A binder for this site on the FMN reductase of Sorangium cellulosum faced a mixed chemical problem. The surface combined a helical stretch rich in aliphatic side chains with charged residues and exposed loop backbone, so nonpolar groups had to be covered without depriving polar ones of partners. All structures were computed, and every verdict on binding came from assessing those models, not from measurement.

The target sequence was: MSGIAIITGSVSARSKTAALAARIAARLGREGFRVTTVNVRDLPAEDVLFGRVDSPAVADAARIVAEASGVVIATPIYKASYTGALKAFLDLLPQFGLAGKAVLPLATGGTLAHVLAIDYGLRPVLQSLGARHVLPGLFLLDKALRLGEDGALEIDDELGSKLEEVVRPFIDSVLREGLPLPARDVAA

The starting minibinder, of 68 residues, was: GEGVDIADAKMYILPYLKFKKDPGFKDYLRRRLNMSDKDIEQLRKENAEFIEKHFPGASDEELEELLQ

A model of the two together, with the target as the first chain:
């Protein structure tokens, strides 16, 4: 079974978005997937910003994505958009670098007013990279995400159930790799 | 004193107009963004309250011009 890559777009060392990604990683691990997280902030900044695709760190991150059957993207919303760091990394993936993959976009932010950032900003990029199936995303309010002292994400049962409802279709899509996509999966 | 930042205002104006003008917008939020009906109604209310507070009496056309 191929693995899952989680790409985090947070630039903050102590990040609710990164904690969300870790919770998702644990959930996917319990399903039996090999999960590898690419924290874009941990990549050498000059290599990412100057497009040094042959940098060992960048090449390794791109290889993790290339080998994955599923990709989860978790990013805070800054200035009505996913982060510049995330975009800079995505720009380094090869043409059609998400071909064949299921992709689950997750965003965090301070207001529901930014809910459209996933579909108006991020989803077109993911589709341009050739993603086989970009799942419906989820926007999570920062105030619903609480970090414990150990950095673990604390959320209530309602949000936990919603995350499961969002993650399950992604799991199903990954497990259907190589099967035809459902007809009528066209955005309205 | 500081008024409403126009960049922040645009983020409230777009969904506000979508709720008024696009009968499919609620279904879109459910399908593409996994929003519950409760969150959809909260989003609608918050955007409407923001527009009423900061742009009282503004027409839809005036609000659309702010998105330019």
């Amino acid at each position: 079974m191929s693995g899952i890559a989680i790409i985090t777009g947070s630039v903050s060392a102590r990040s609710k978005t990164a904690a969300l990604a870790a919770r998702i990683a644990a959930r996917l691990g319990r399903e039996g997937f090999r999960v590898t997280t690419v924290n874009v902030r941990d990549l050498p900044a000059e290599d990412v910003l100057f497009g040094r695709v042959d940098s060992p760190a960048v090449a390794d991150a791109a290889r993790i994505v290339a080998e994955a059957s599923g990709v989860v993207i978790a990013t805070p919303i800054y200035k009505a958009s996913y982060t510049g760091a995330l975009k800079a990394f995505l720009d380094l993936l090869p043409q059609f670098g998400l071909a064949g993959k299921a992709v689950l976009p997750l965003a965090t932010g301070g207001t529901l007013a930014h809910v459209l950032a996933i579909d108006y900003g991020l989803r077109p990029v993911l589709q341009s990279l050739g993603a086989r199936h970009v799942l419906p995303g989820l926007f999570l309010l920062d105030k619903a995400l609480r970090l414990g002292e150990d950095g673990a994400l604390e959320i209530d049962d309602e949000l936990g159930s919603k995350l499961e409802e969002v993650v399950r279709p992604f799991i199903d899509s990954v497990l259907r790799e190589g099967l035809p996509l459902p007809a009528r999966d066209v955005a309205a | 004193g500081e008024g409403v930042d126009i960049a922040d205002a645009k983020m409230y104006i777009l969904p506000y107009l979508k709720f008024k003008k696009d009968p499919g917008f609620k279904d879109y939020l459910r399908r593409r963004l996994n929003m519950s009906d409760k969150d959809i109604e909260q989003l609608r209310k918050e955007n409407a309250e923001f527009i009423e507070k900061h742009f009282p009496g503004a027409s839809d056309e005036e609000l659309e011009e702010l998105l330019q």

In the starting model, the binder's first helix laid Met11, Tyr12, Leu14 and Pro15 across target Ala80, Ala113, His114, Leu116 and Tyr120. From its second helix, Phe25 and Tyr28 met target Leu116, Leu33 met Val115 and Ile118, and Tyr28 and Arg32 bonded to Asp119. A loop and a third helix completed the interface. Each mutant was compared with the best design so far, termed the working design. All substitutions were in the binder.

Changing methionine 11 to arginine, tyrosine 12 to valine and aspartate 39 to valine lowered predicted binding. No reliable complex emerged. Met11 had rested on target Ala80 and His114, and Tyr12 on Ala113, while Asp39 only grazed Leu112. A charge and a shorter side chain may have spoiled the packing of the first helix, although the three effects could not be separated.

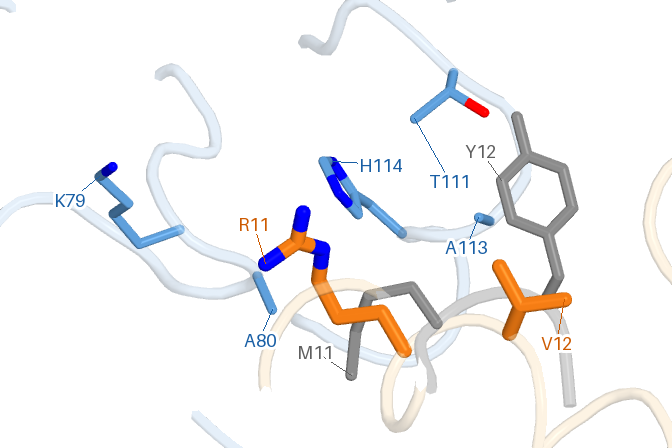
Methionine 11 to arginine and tyrosine 12 to valine near target Ala80, Ala113 and His114, with old side chains gray, new ones orange and target residues blue. Throughout, dashed lines are the polar contacts of just the one model drawn; the text goes by what most predictions agree on, which may be fewer bonds.

Aspartate 39 to glutamate, on its own, appeared neutral in the predictions. The longer acid reached from the third helix to form a salt bridge with target Lys162. Such exposed ion pairs compete with water, which may explain why this one did not suffice to displace the starting design.

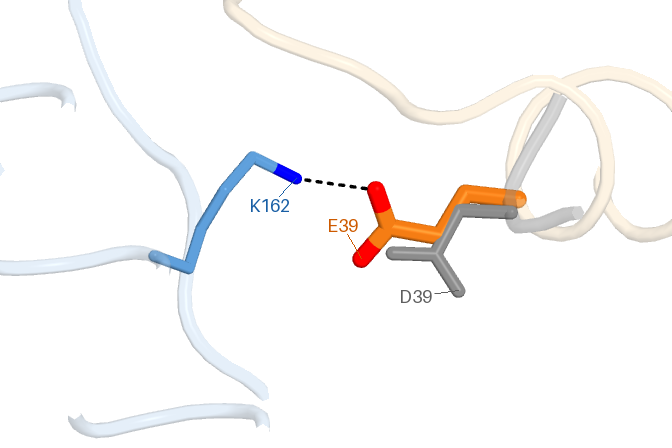
Aspartate 39 to glutamate, with target Lys162.

The mutant carrying serine 36 to aspartate was predicted to bind better. This loop serine had scarcely reached target Lys162, whereas the aspartate formed a salt bridge with it, and binder Lys38 gained another with target Glu158. The complementary pairs plausibly steadied this edge of the interface. Asp36 entered the working design, in which Asp39 also paired with Lys162.

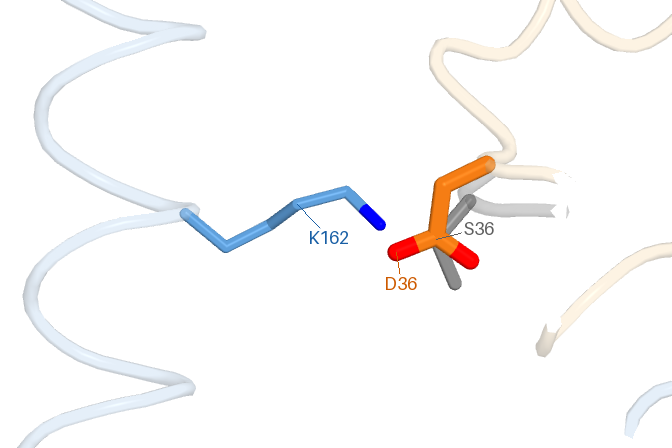
Serine 36 to aspartate, with target Lys162.

Against that design, arginine 31 to leucine, aspartate 39 to leucine and leucine 43 to glycine gave far weaker modelled binding. The complex could not be placed with confidence. Arg31 had been marginal, but the other substitutions removed an acid facing target Lys162 and the side chain covering Leu112. Glycine may also have loosened the third helix.

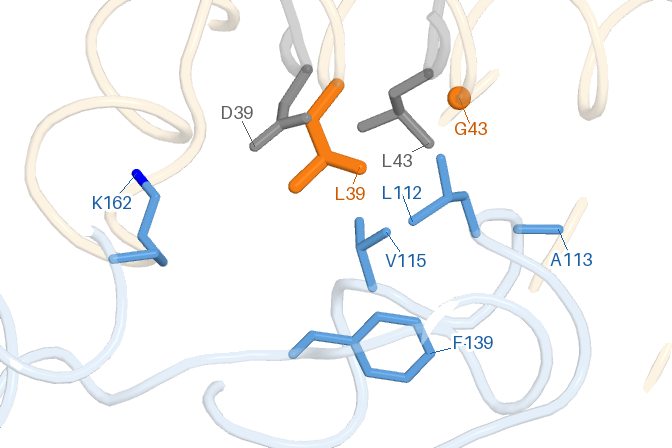
Leucine 43 to glycine and aspartate 39 to leucine, near target Leu112, Val115 and Lys162.

Aspartate 8 to glutamate left the expected binding on a par with the working design. Either acid hydrogen-bonded from the first helix to target His114. Elsewhere, binder Arg32 lost its packing against Asp119 and Lys38 its bridge to Glu158, without evident cost.

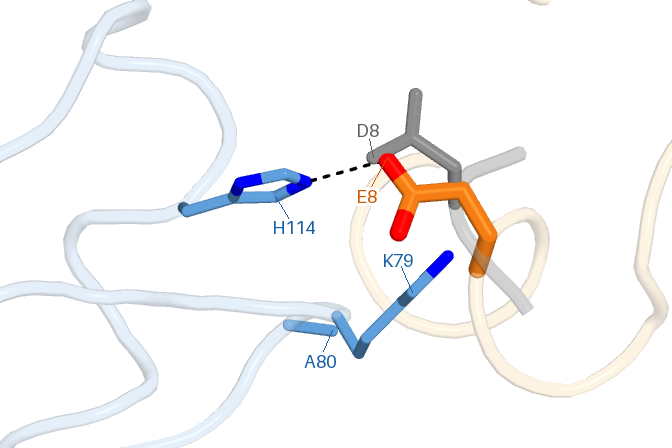
Aspartate 8 to glutamate, with target Lys79, Ala80 and His114.

The computed effect of proline 15 to threonine, phenylalanine 25 to aspartate and leucine 33 to tryptophan was severely detrimental. No trustworthy arrangement was found. Pro15 and Phe25 had both covered target Leu116, and Leu33 had fitted against Val115 and Ile118. A carboxylate on this nonpolar patch and an oversized indole beside it were both plausible causes.

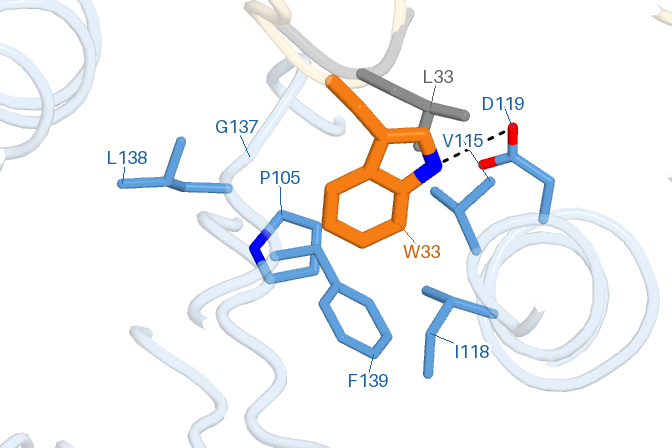
Leucine 33 to tryptophan, among target Val115, Ile118, Asp119 and Gly137.

With asparagine 34 to serine, predicted binding was essentially unaffected. The loop asparagine had hydrogen-bonded to the backbone of target Pro136 and Gly137, bonded to Lys162 through its own backbone, and touched Val166. Serine kept only the bond to Gly137, suggesting that the others were dispensable. Asn34 remained in the working design.

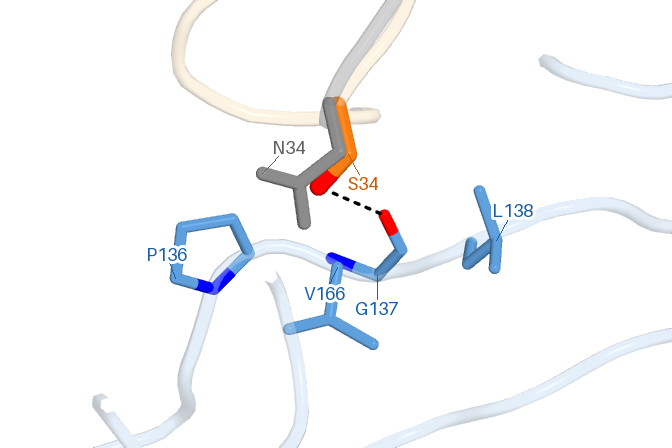
Asparagine 34 to serine, with target Pro136, Gly137 and Val166.

Leucine 14 to glutamate, lysine 18 to proline and leucine 43 to alanine appeared to compromise binding in the calculations. The binder's position became uncertain. Leu14 had lain against target Leu116 and Tyr120, and Leu43 against Leu112, so both nonpolar contacts were put at risk. Lys18 had only brushed Tyr120, but a proline there could have distorted the first helix.

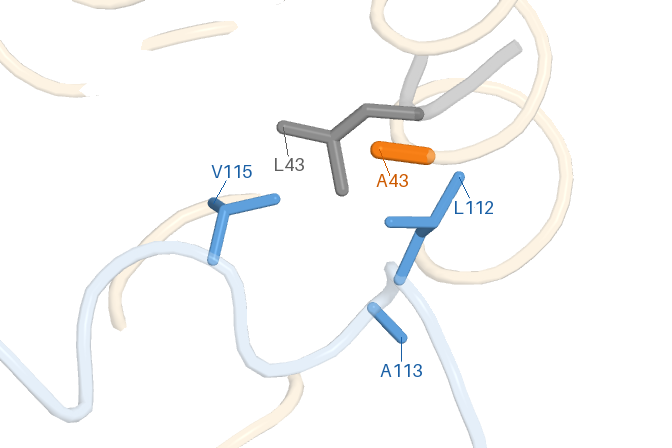
Leucine 43 to alanine, near target Leu112, Ala113 and Val115.

The mutant combining aspartate 8 to glutamate, leucine 43 to phenylalanine and glutamate 46 to tyrosine was expected to bind about as well as the working design. Phe43 extended the contact with target Leu112 to Val115 and Leu116. Tyr46, replacing a marginal residue, hydrogen-bonded to Thr111 and packed against Leu112 and Ala113. However, Glu8 had no stable partner, binder Leu14 and Tyr28 left Leu116 as Leu33 reached it, and Met11 left target Ala117. The aromatic rings seemed to redistribute packing without improving it.

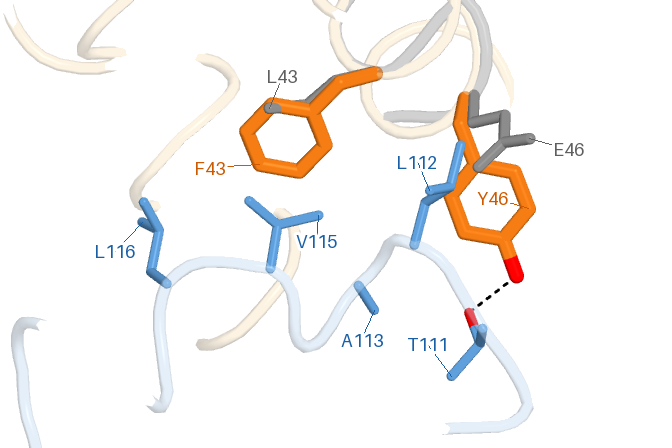
Leucine 43 to phenylalanine and glutamate 46 to tyrosine, against target Thr111, Leu112, Ala113, Val115 and Leu116.

Relative to the working design, alanine 7 to proline, phenylalanine 25 to leucine and asparagine 47 to leucine were predicted to bind much worse. No dependable complex was obtained. Only Phe25 had made a substantial contact, with target Leu116. Losing its ring may have mattered, but so may placing proline in the first helix.

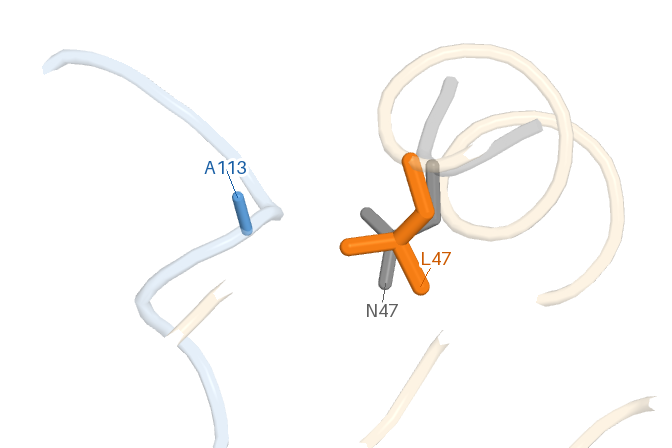
Asparagine 47 to leucine, with target Ala113.

Lysine 18 to leucine, leucine 33 to threonine and asparagine 47 to tyrosine made the binder inferior in modelled affinity. Again the binding geometry was unresolved. Lys18 and Asn47 had merely skimmed target Tyr120 and Ala113. Suspicion therefore fell on position 33, where a shorter, polar threonine would cover Val115 and Ile118 poorly, though it was not tested alone.

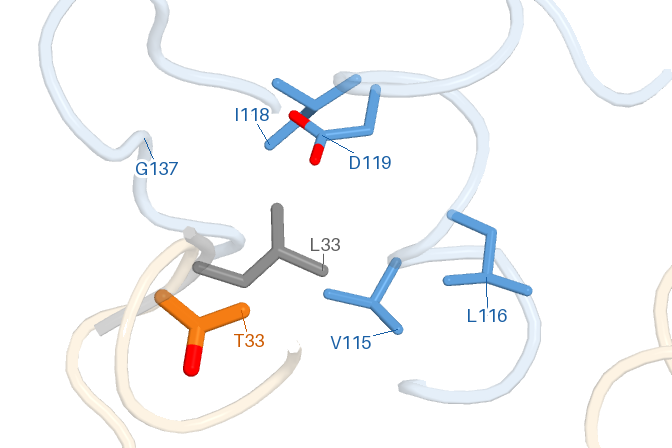
Leucine 33 to threonine near target Val115 and Ile118, with the mutant laid onto the earlier design's pose.

The predicted effect of leucine 14 to tryptophan, aspartate 36 to threonine and asparagine 47 to valine was neutral. Trp14 retained the contacts with target Leu116 and Tyr120, and Val47 stayed at the fringe of Ala113. Thr36 gave up the bridge to Lys162, while the Lys38 bridge and the packing of Arg32 on Asp119 also lapsed. Either Asp36 was not essential or another substitution compensated.

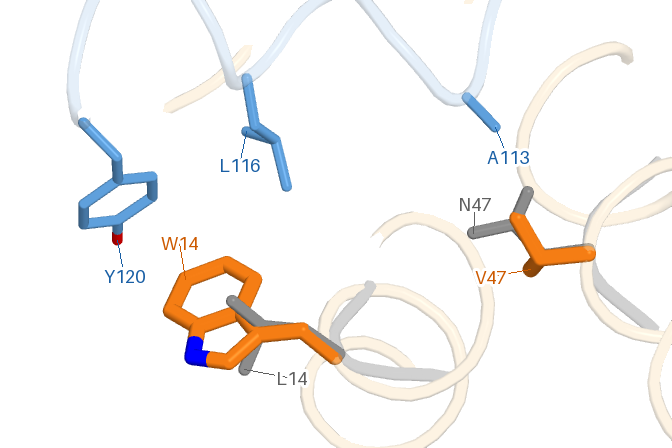
Leucine 14 to tryptophan and asparagine 47 to valine, with target Ala113, Leu116 and Tyr120.

On combining aspartate 8 to glutamate, aspartate 39 to glutamate and asparagine 47 to serine, computed binding improved greatly. Glu8 kept the hydrogen bond to target His114 and added packing against it, Glu39 maintained the Lys162 bridge, and binder Met11 gained contact with Ala113. Ser47 had no steady partner, and the same Arg32 and Lys38 contacts disappeared. These modest changes did not explain so large a gain. Each glutamate had been neutral alone, Glu39 in the starting background, so the serine or the combination may have been responsible. All three were carried forward.

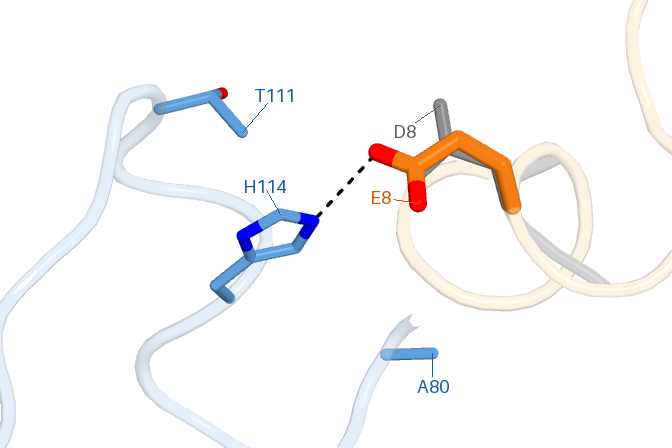
Aspartate 8 to glutamate, with target Ala80, Thr111 and His114.

Isoleucine 6 to methionine, tyrosine 12 to histidine and proline 15 to alanine appeared to strengthen the predicted binding. Position 6 stayed clear of the target. His12 preserved the packing on target Ala113 but lost a hydrogen bond that Tyr12 had by then formed with Thr111. Ala15 touched Leu116 only lightly, and binder Asp5 gained a salt bridge with target Lys79. Removing proline may have let the first helix settle more favorably, although no substitution was isolated. This mutant became the working design.

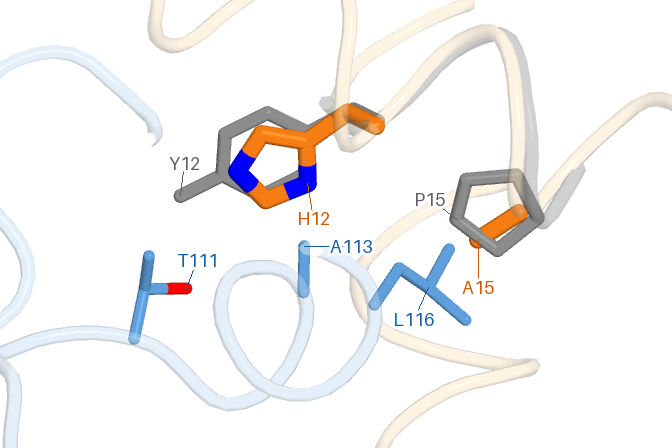
Tyrosine 12 to histidine and proline 15 to alanine, with target Thr111, Ala113 and Leu116.

The mutant with alanine 15 to methionine was predicted to bind far worse. Methionine packed against target Leu116, and binder Tyr28, Arg32 and Met35 gained contacts with Leu116, Asp119 and Leu112, respectively. Yet Met11 lost Ala80 and Ala113, and the bridge from Asp5 to Lys79 broke. The longer side chain had probably displaced the start of the first helix, at a cost the added packing could not repay.

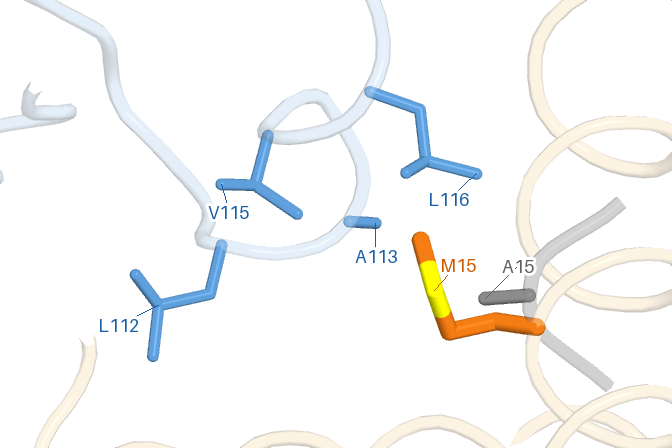
Alanine 15 to methionine, near target Leu112, Ala113, Val115 and Leu116.

The best design overall thus carried Met6, Glu8, His12, Ala15, Asp36, Glu39 and Ser47. It had a confidently modelled interface and was predicted to bind far better than the starting design.

Its sequence was: GEGVDMAEAKMHILAYLKFKKDPGFKDYLRRRLNMDDKEIEQLRKESAEFIEKHFPGASDEELEELLQ

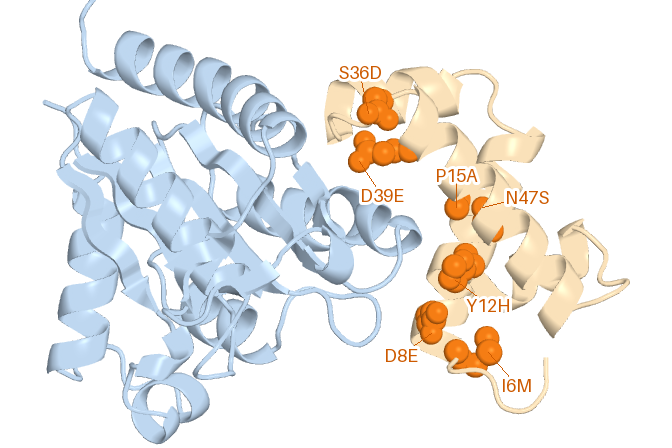
The final complex, with the target pale blue, the binder pale orange and side chains differing from the start shown as orange spheres.

Taken together, the predictions favored nonpolar cover for the target helix from Leu112 to Tyr120, supplied by binder Met11, Leu14, Phe25, Leu33, Met35 and Leu43. Larger aromatics were tolerated at positions 14 and 43, whereas position 15 was best kept small. Around this patch, the favored design placed Tyr28 and Arg32 against target Asp119, a compact hydrogen-bonding residue at 34 by the Gly137 backbone, and acids at 5 and 39 opposite Lys79 and Lys162. Aspartate at 36 also helped when introduced. The predictions argued against methionine at 15 and, less certainly because the substitutions came in groups, against charging or shrinking the nonpolar residues, tryptophan at 33, and new prolines in the first helix.